Side-chain changes in a nanobody modelled against a helix-turn-helix regulator

The site on this target, a helix-turn-helix transcriptional regulator from Cellvibrionaceae, posed a problem of mixed chemistry. Hydrophobic side chains lay among charged groups and loop backbone, so a binder had to cover nonpolar surface without stranding polar atoms. All structures and binding effects reported here were computed, not measured.

Target: MNFIERIKELCRLEDLSREDFAEMCGMRYTRINNVLNSRGHIRIDELEQIGNAFPEYKHWIVFGVELPEAGQISPMTKHESGNSH

Starting nanobody: QVQLQESGGGLVQAGGSLRLSCATSTHIPDNYAMAWFRQAPGKEREFVAVLLWALGLTDYANSVKNRFTISRDNAKNTVYLQMNSLKPEDTAVYYCAAGDYEYAFRKASDFDNWGQGTQVTVSS

A model of the two together, with the target as the first chain:
Amino acid sequence: MNFIERIKELCRLEDLSREDFAEMCGMRYTRINNVLNSRGHIRIDELEQIGNAFPEYKHWIVFGVELPEAGQISPMTKHESGNSH
Amino acid sequence: QVQLQESGGGLVQAGGSLRLSCATSTHIPDNYAMAWFRQAPGKEREFVAVLLWALGLTDYANSVKNRFTISRDNAKNTVYLQMNSLKPEDTAVYYCAAGDYEYAFRKASDFDNWGQGTQVTVSS
């Protein structure tokens, strides 16, 4: 799962529109939409804004792996249910 | 273009410690990723640690977790790898790497600036 897919999955599991996600991150909707449509590359300062909005997912958002001993999980782990889909 | 030079390698007994240094030729912007990789004889270069300074994030290979610590001293333009509780399996040439913020994750292909390497040998 690449970065864009991780953000889309996060939004799906947290029931967030792209507008909700952008507002939570302090980023403009058009910027989020461009990144998620593969029009432009995410910058590290933008990753910082996203990570600050979702502090328990920050490690997974950036690296694609969990770090449970530091309280870093994924939205899948947080919303763990075999029947949520 | 940043030039990287590793130092601090050597021979150490198992259970010992070493600190590797990576001096940079210029100040590395805070939004660059700095990493350590290692290569044992006959093996591919493998990820050891990464620091995303602007994010305050680090990550480590499972084999070195809780034993190794990556850090950065911006005043000295230097990145460190503190290696504790060393094992014979840690024997390798250790490479410092720097990468552009867009691709700086856990793969050697994500990094476009490399040092020459420093040898670490851990005897049993």

Numbering ran sequentially along each chain, without an antibody scheme. Mutations were all in the nanobody, and each candidate was built on and compared with the reference, the best design up to that point.

Candidate 1 carried E102D and F105L in CDR3, where Glu102 had touched target His41 and Phe105 target Val62. Its predicted affinity was higher, and it became the reference. Leu105 settled against target Phe63, while Asp102 made no steady contact. Other nanobody residues reached target Ile42, Ile44 and Val65 as some earlier contacts lapsed, so the gain may have reflected a general reseating.

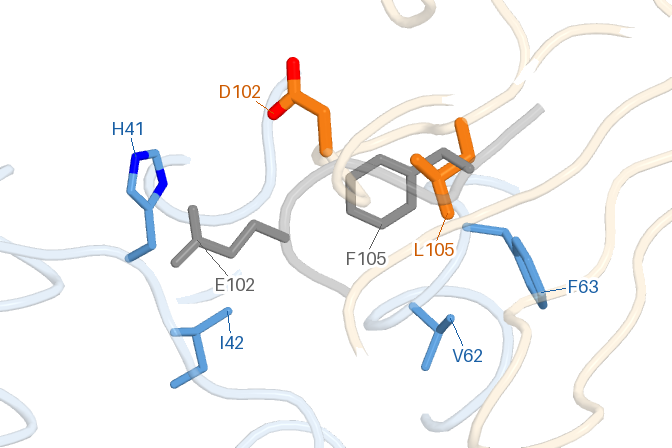
F105L and E102D are shown near target His41, Ile42, Val62 and Phe63, with old side chains gray, new ones orange and target residues blue. In every panel, a dashed line is a polar contact in that particular model; the text follows the consensus of the predictions, so the two can differ.

Candidate 2 combined L55A in CDR2 with Y101I in CDR3. Leu55 had rested on target Ile44 and Glu48, while Tyr101 lay along target Ile42, Arg43 and Ile44, hydrogen bonding to the backbone of the first two. Weaker binding was computed, and no reliable pose emerged. Lost nonpolar bulk or lost hydrogen bonds could have been responsible.

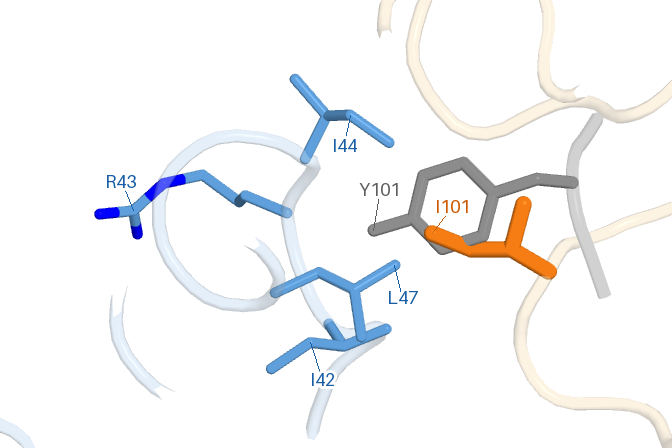
Y101I is shown with target Ile42, Arg43, Ile44 and Leu47.

Candidate 3 introduced V50G and D59E in CDR2. Both original residues had touched target Phe63, and Asp59 had also hydrogen bonded to target His59. The pair was expected to weaken binding, and the nanobody's placement was uncertain. Glycine may have left a cavity, or the longer acid may have overshot the histidine.

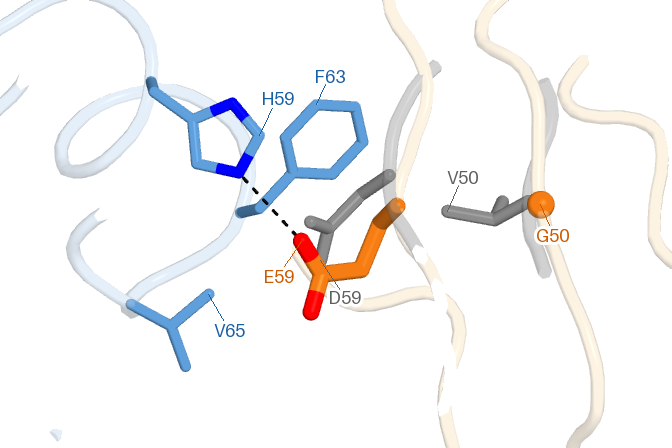
D59E and V50G are shown with target His59, Phe63 and Val65.

Candidate 4 paired Y101I with A104D, replacing the tyrosine along target residues 42 to 44 and a CDR3 alanine that grazed target Phe63. Modelled affinity rose, and both mutations were kept. Ile101 packed against target Ile42, Asp104 had no steady partner, and nanobody Leu57 regained target Lys58. The tyrosine's hydrogen bonds thus appeared dispensable, making L55A the likelier liability in candidate 2.

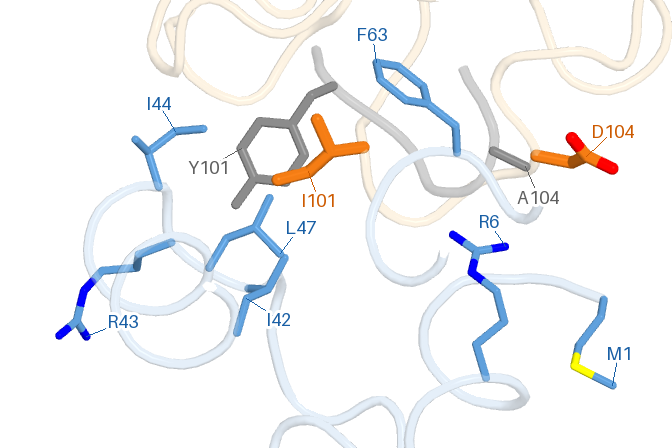
Y101I and A104D are shown near target Arg6, Ile42, Ile44 and Phe63.

Candidate 5 placed L52H and L57F in CDR2, where Leu52 had contacted target Ile44 and Leu57 had spanned target Lys58, Val62 and Phe63. The calculation gave much weaker binding and no trustworthy pose. A polar imidazole may have suited the hydrophobic surface poorly, or the phenyl ring may have crowded it.

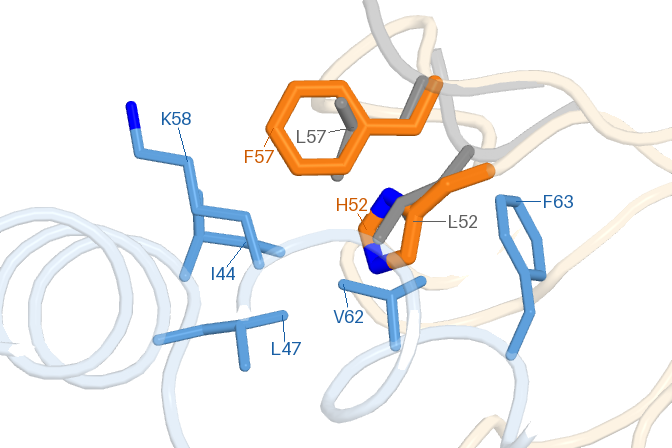
L57F and L52H are shown near target Ile44, Lys58, Val62 and Phe63.

Candidate 6 carried L57D, at that same Leu57, and D100H, at a CDR3 aspartate that only brushed target His41. These were predicted to strengthen binding and entered the reference. His100 stacked against and hydrogen bonded to target His41, while Asp57 kept only target Phe63. Nanobody Leu52 gained target Val62 and Phe63, and CDR1 Asn31 bonded to the target Ile42 backbone. The added hydrogen bonds plausibly contributed.

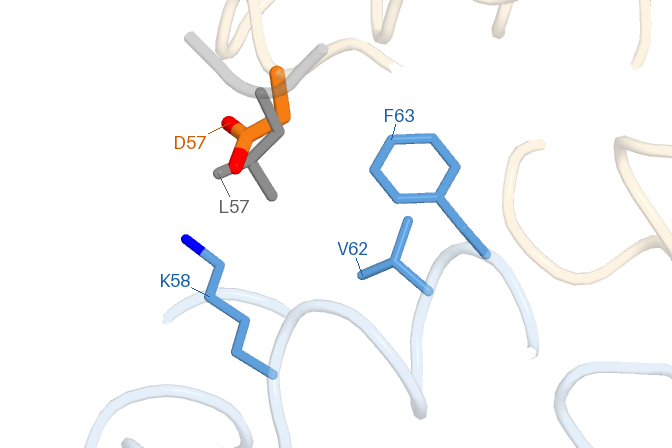
L57D is shown with target Lys58, Val62 and Phe63.

Candidate 7 combined D102L and R106F in CDR3. Asp102 by then lay against target Phe3, His41 and Ile42, hydrogen bonding to His41 and the Ile42 backbone, and Arg106 rested on target Val65. Predicted affinity was far lower, with no dependable pose. Each mutation replaced a charged group with hydrocarbon, and either loss could have unsettled the loop.

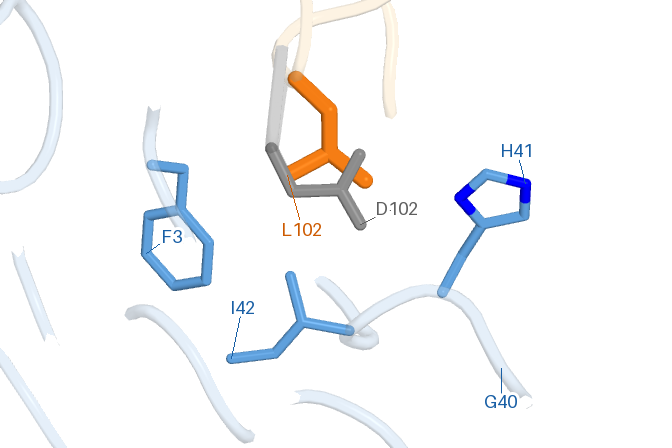
D102L is shown with target Phe3, Gly40, His41 and Ile42.

Candidate 8 introduced A54I in CDR2 and Y103A in CDR3, whose original residues had touched target Ile44 and His41, respectively. Tighter binding was computed, and it became the reference. Ile54 stayed on target Ile44, Ala103 skimmed target Asn2, Phe3 and Arg6, and nanobody Asp57 formed a salt bridge with target Lys58. Isoleucine probably covered more nonpolar surface, and removing the ring may have let CDR3 approach the target's N-terminus.

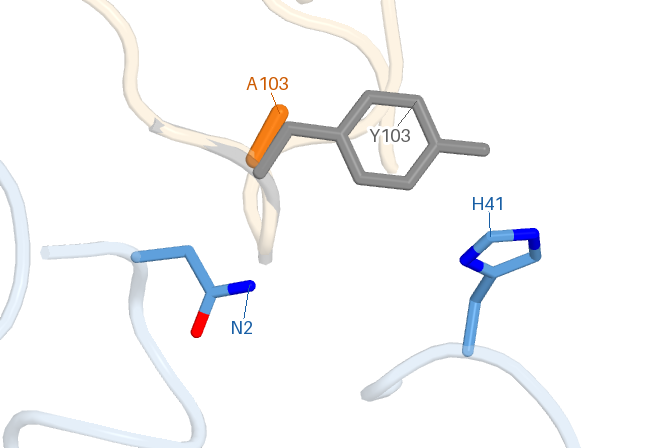
Y103A is shown with target Asn2 and His41.

Candidate 9 carried H100D and D102L. Both original side chains had hydrogen bonded to target His41, and Asp102 also bonded to the target backbone at Ile42 and, through its own main chain, at Phe3. The pair was expected to weaken binding. Asp100 scarcely reached the histidine, Leu102 kept only the Phe3 bond and some packing, and several neighbouring contacts lapsed. Loss of the polar network was the likely cost.

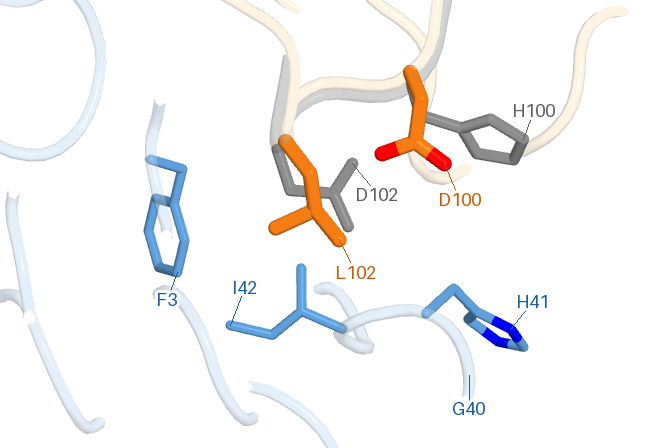
D102L and H100D are shown with target Phe3, Gly40, His41 and Ile42.

Candidate 10 changed the same two partners of target His41 through H100Y and D102E. Modelled affinity was about the same, and the reference was retained. Glu102 reproduced the aspartate's contacts, Tyr100 packed on the histidine without a hydrogen bond, and nanobody Ile101 lost target Ile42. A ring and a carboxylate apparently sufficed here.

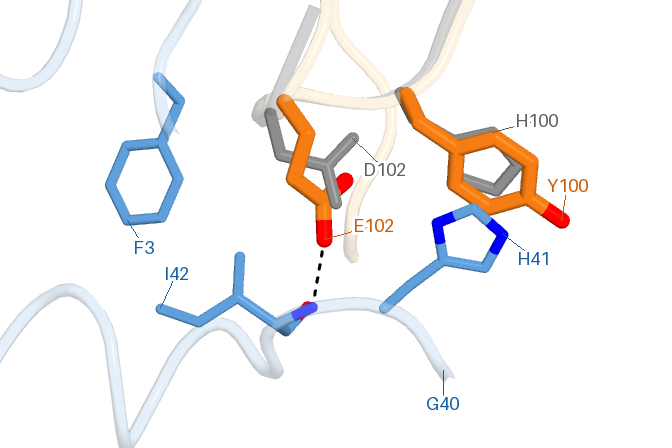
D102E and H100Y are shown with target Phe3, Gly40, His41 and Ile42.

Candidate 11 combined I101Y and R106Y. Ile101 had nestled among target Ile42, Ile44 and Leu47, and Arg106 against target Val65. Much weaker binding was computed, without a credible pose. Tyrosine had been accommodated at 101 earlier, so either the fit there had tightened or losing the arginine was responsible.

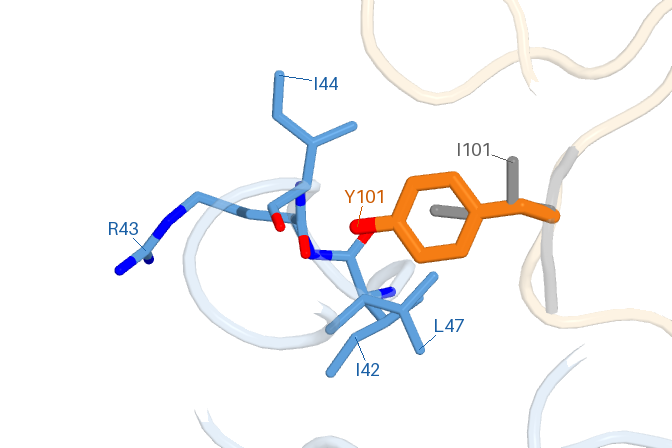
I101Y is shown with target Ile42, Arg43, Ile44 and Leu47, with the variant overlaid on the reference pose.

Candidate 12 introduced V50L and L105A at two residues that had packed on target Phe63. These were predicted to weaken binding greatly, and the binding mode was unresolved. Enlarging one side chain while shortening the other probably spoiled the fit around the ring.

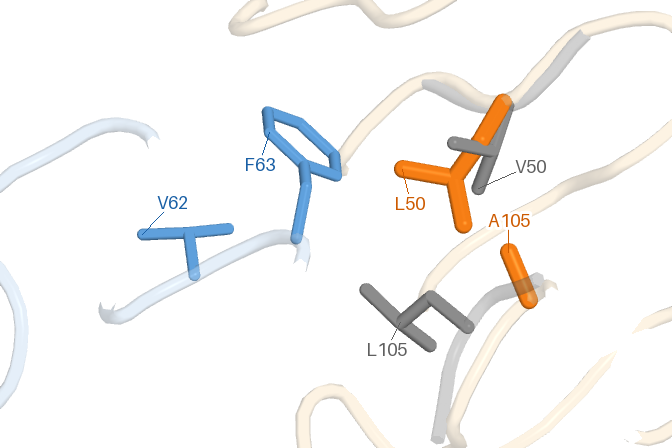
L105A and V50L are shown with target Val62 and Phe63, with the variant overlaid on the reference pose.

Candidate 13 carried D30Y, at a CDR1 residue that grazed target Ile44, and D102V, at the acid bonded to target His41 and Ile42. Predicted affinity was far lower. Tyr30 remained peripheral, Val102 lost both of those bonds, and nanobody Ile54, Ile101 and Asp104 each lost a contact. The missing carboxylate seemed the likelier cause.

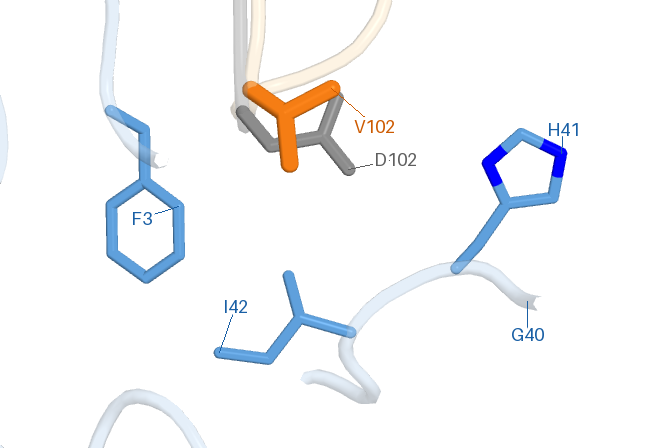
D102V is shown with target Phe3, Gly40, His41 and Ile42.

Candidate 14 paired D102E, at that same acid, with D104Y. Asp104 had come to lie against target Met1 and Asn2, hydrogen bonding to the Met1 backbone. The calculation gave weaker binding. Glu102 again preserved its position's contacts, whereas Tyr104 moved to target Gly64, suggesting that release of the N-terminus caused the decline.

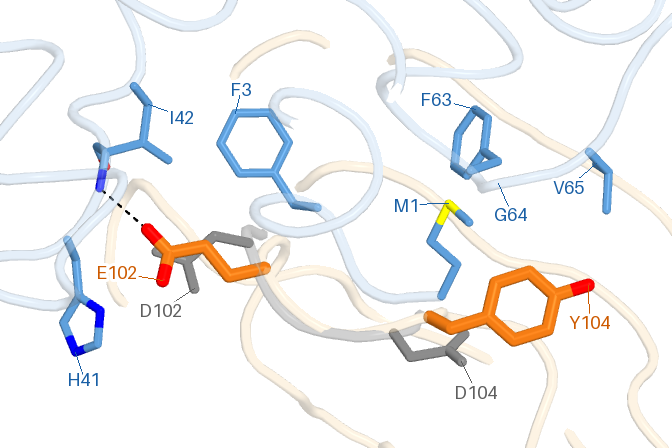
D102E and D104Y are shown near target Met1, Phe3, His41, Ile42 and Gly64.

Candidate 15 introduced L52I and D104T, where Leu52 had covered target Val62 and Phe63 and Asp104 had held the target's N-terminus. Binding was expected to weaken. Ile52 kept both partners, but Thr104 made only glancing contacts. Nanobody Asp102 lost its main-chain bond to target Phe3, and Leu105 left target Phe63, consistent with Asp104 steadying the loop.

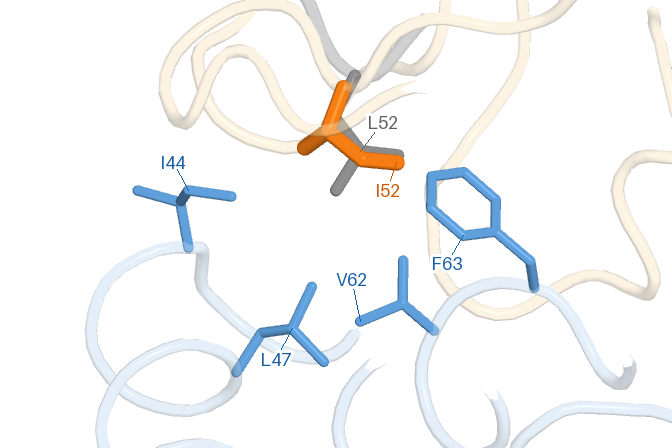
L52I is shown with target Ile44, Leu47, Val62 and Phe63.

Candidate 16 combined I54V, at a residue packed on target Ile44, with D102T, at the acid bonded to target His41 and Ile42. Modelled affinity fell. Val54 hardly reached its partner, and Thr102 kept the main-chain bond to target Phe3 but lost the other two. Both replacements may have lacked reach, and a hydroxyl apparently could not substitute for the carboxylate.

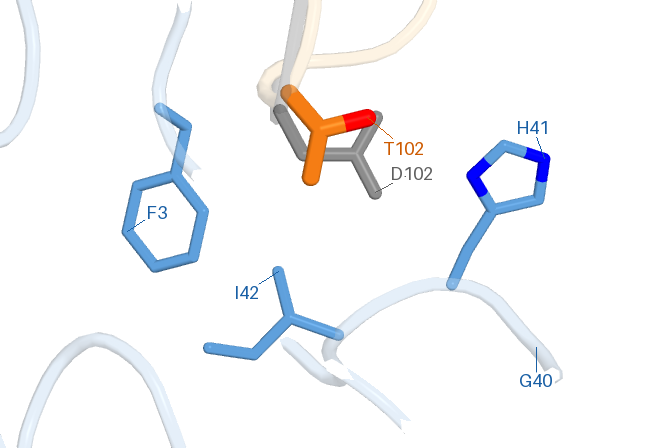
D102T is shown with target Phe3, Gly40, His41 and Ile42.

Candidate 17 carried I54V and R106G, altering the contacts with target Ile44 and Val65. Far weaker binding was computed, and no reliable pose was found. Because I54V had permitted a pose in candidate 16, R106G was the stronger suspect, although the arginine's packing on Val65 hardly explained so large an effect.

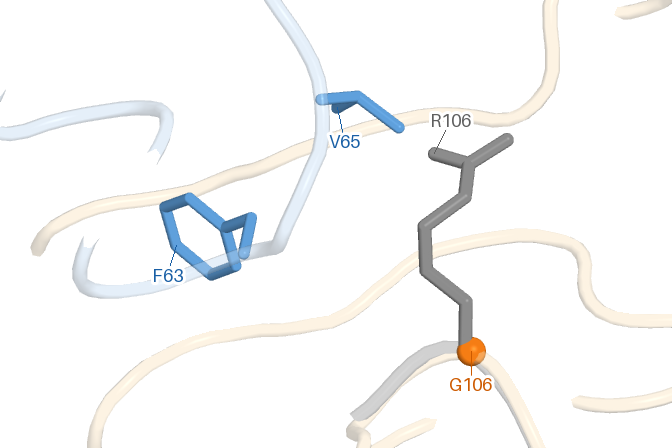
R106G is shown with target Phe63 and Val65, with the variant overlaid on the reference pose.

Candidate 18 introduced D30E at the fringe of target Ile44 and D102W at the acid facing target Phe3, His41 and Ile42. The pair was predicted to weaken binding. Glu30 reached Ile44, but Trp102 lost Phe3 and all its hydrogen bonds. Nanobody Asn31 and His100 also lost their bonds, and Ile54 its packing, suggesting that the indole pushed the surfaces apart.

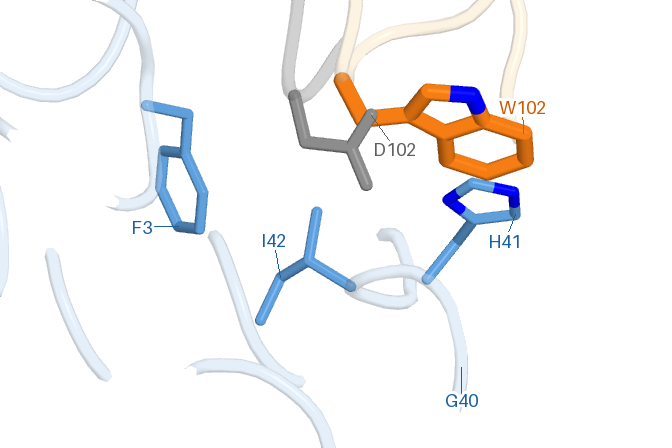
D102W is shown with target Phe3, Gly40, His41 and Ile42.

Candidate 19 combined A103P and R106I. Ala103 had skimmed target Asn2, Phe3 and Arg6, and Arg106 had rested on target Val65. Predicted affinity was much lower, and the placement was unreliable. Proline may have distorted CDR3, although every candidate lacking Arg106 had behaved this way.

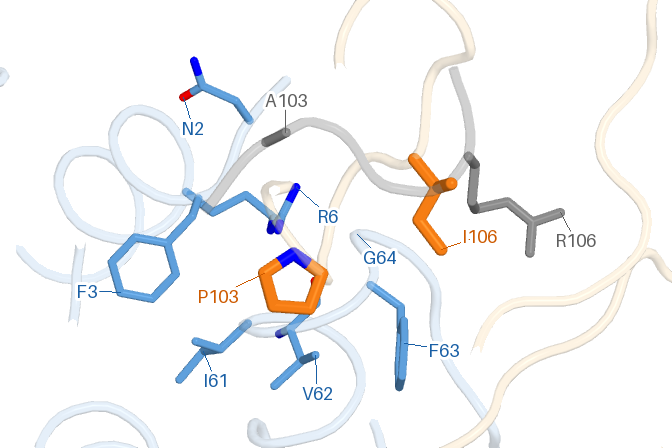
A103P and R106I are shown near target Asn2, Phe3, Arg6 and Phe63, with the variant overlaid on the reference pose.

The best design overall was candidate 8, carrying A54I, L57D, D100H, Y101I, E102D, Y103A, A104D and F105L. Its interface was modelled with confidence, and its predicted binding was far stronger than that of the starting nanobody.

Final nanobody: QVQLQESGGGLVQAGGSLRLSCATSTHIPDNYAMAWFRQAPGKEREFVAVLLWILGDTDYANSVKNRFTISRDNAKNTVYLQMNSLKPEDTAVYYCAAGHIDADLRKASDFDNWGQGTQVTVSS

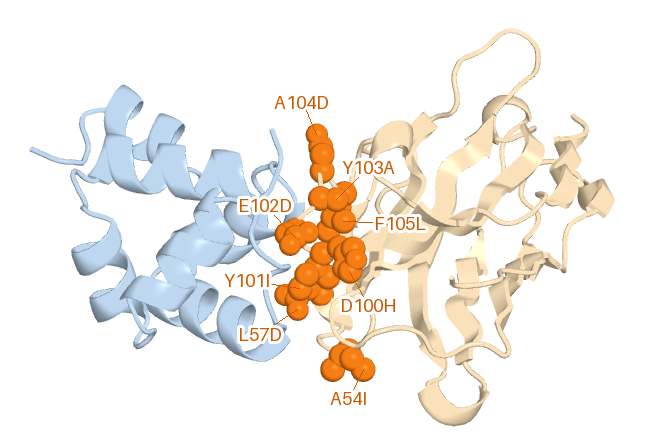
The final complex is shown with the target pale blue, the nanobody pale orange and side chains differing from the start as orange spheres.

Because mutations came in pairs, preferences at single positions remained inferences. The predictions favored fitted aliphatic side chains on the target's hydrophobic surface: nanobody Val50, Leu52 and Leu105 around target Val62 and Phe63, and Ile54, Leu55 and Ile101 around target Ile42, Ile44 and Leu47. At the polar margins they favored a carboxylate at nanobody position 102 for target His41 and the Ile42 backbone, a ring at 100 beside His41, and a small residue at 103. Aspartates at nanobody positions 57, 59 and 104 suited target Lys58, His59 and the N-terminus, respectively, and arginine was favored at 106 beside target Val65. The predictions argued against uncharged replacements at 102 or 104, removal of Arg106, and cavities or added bulk around target Phe63.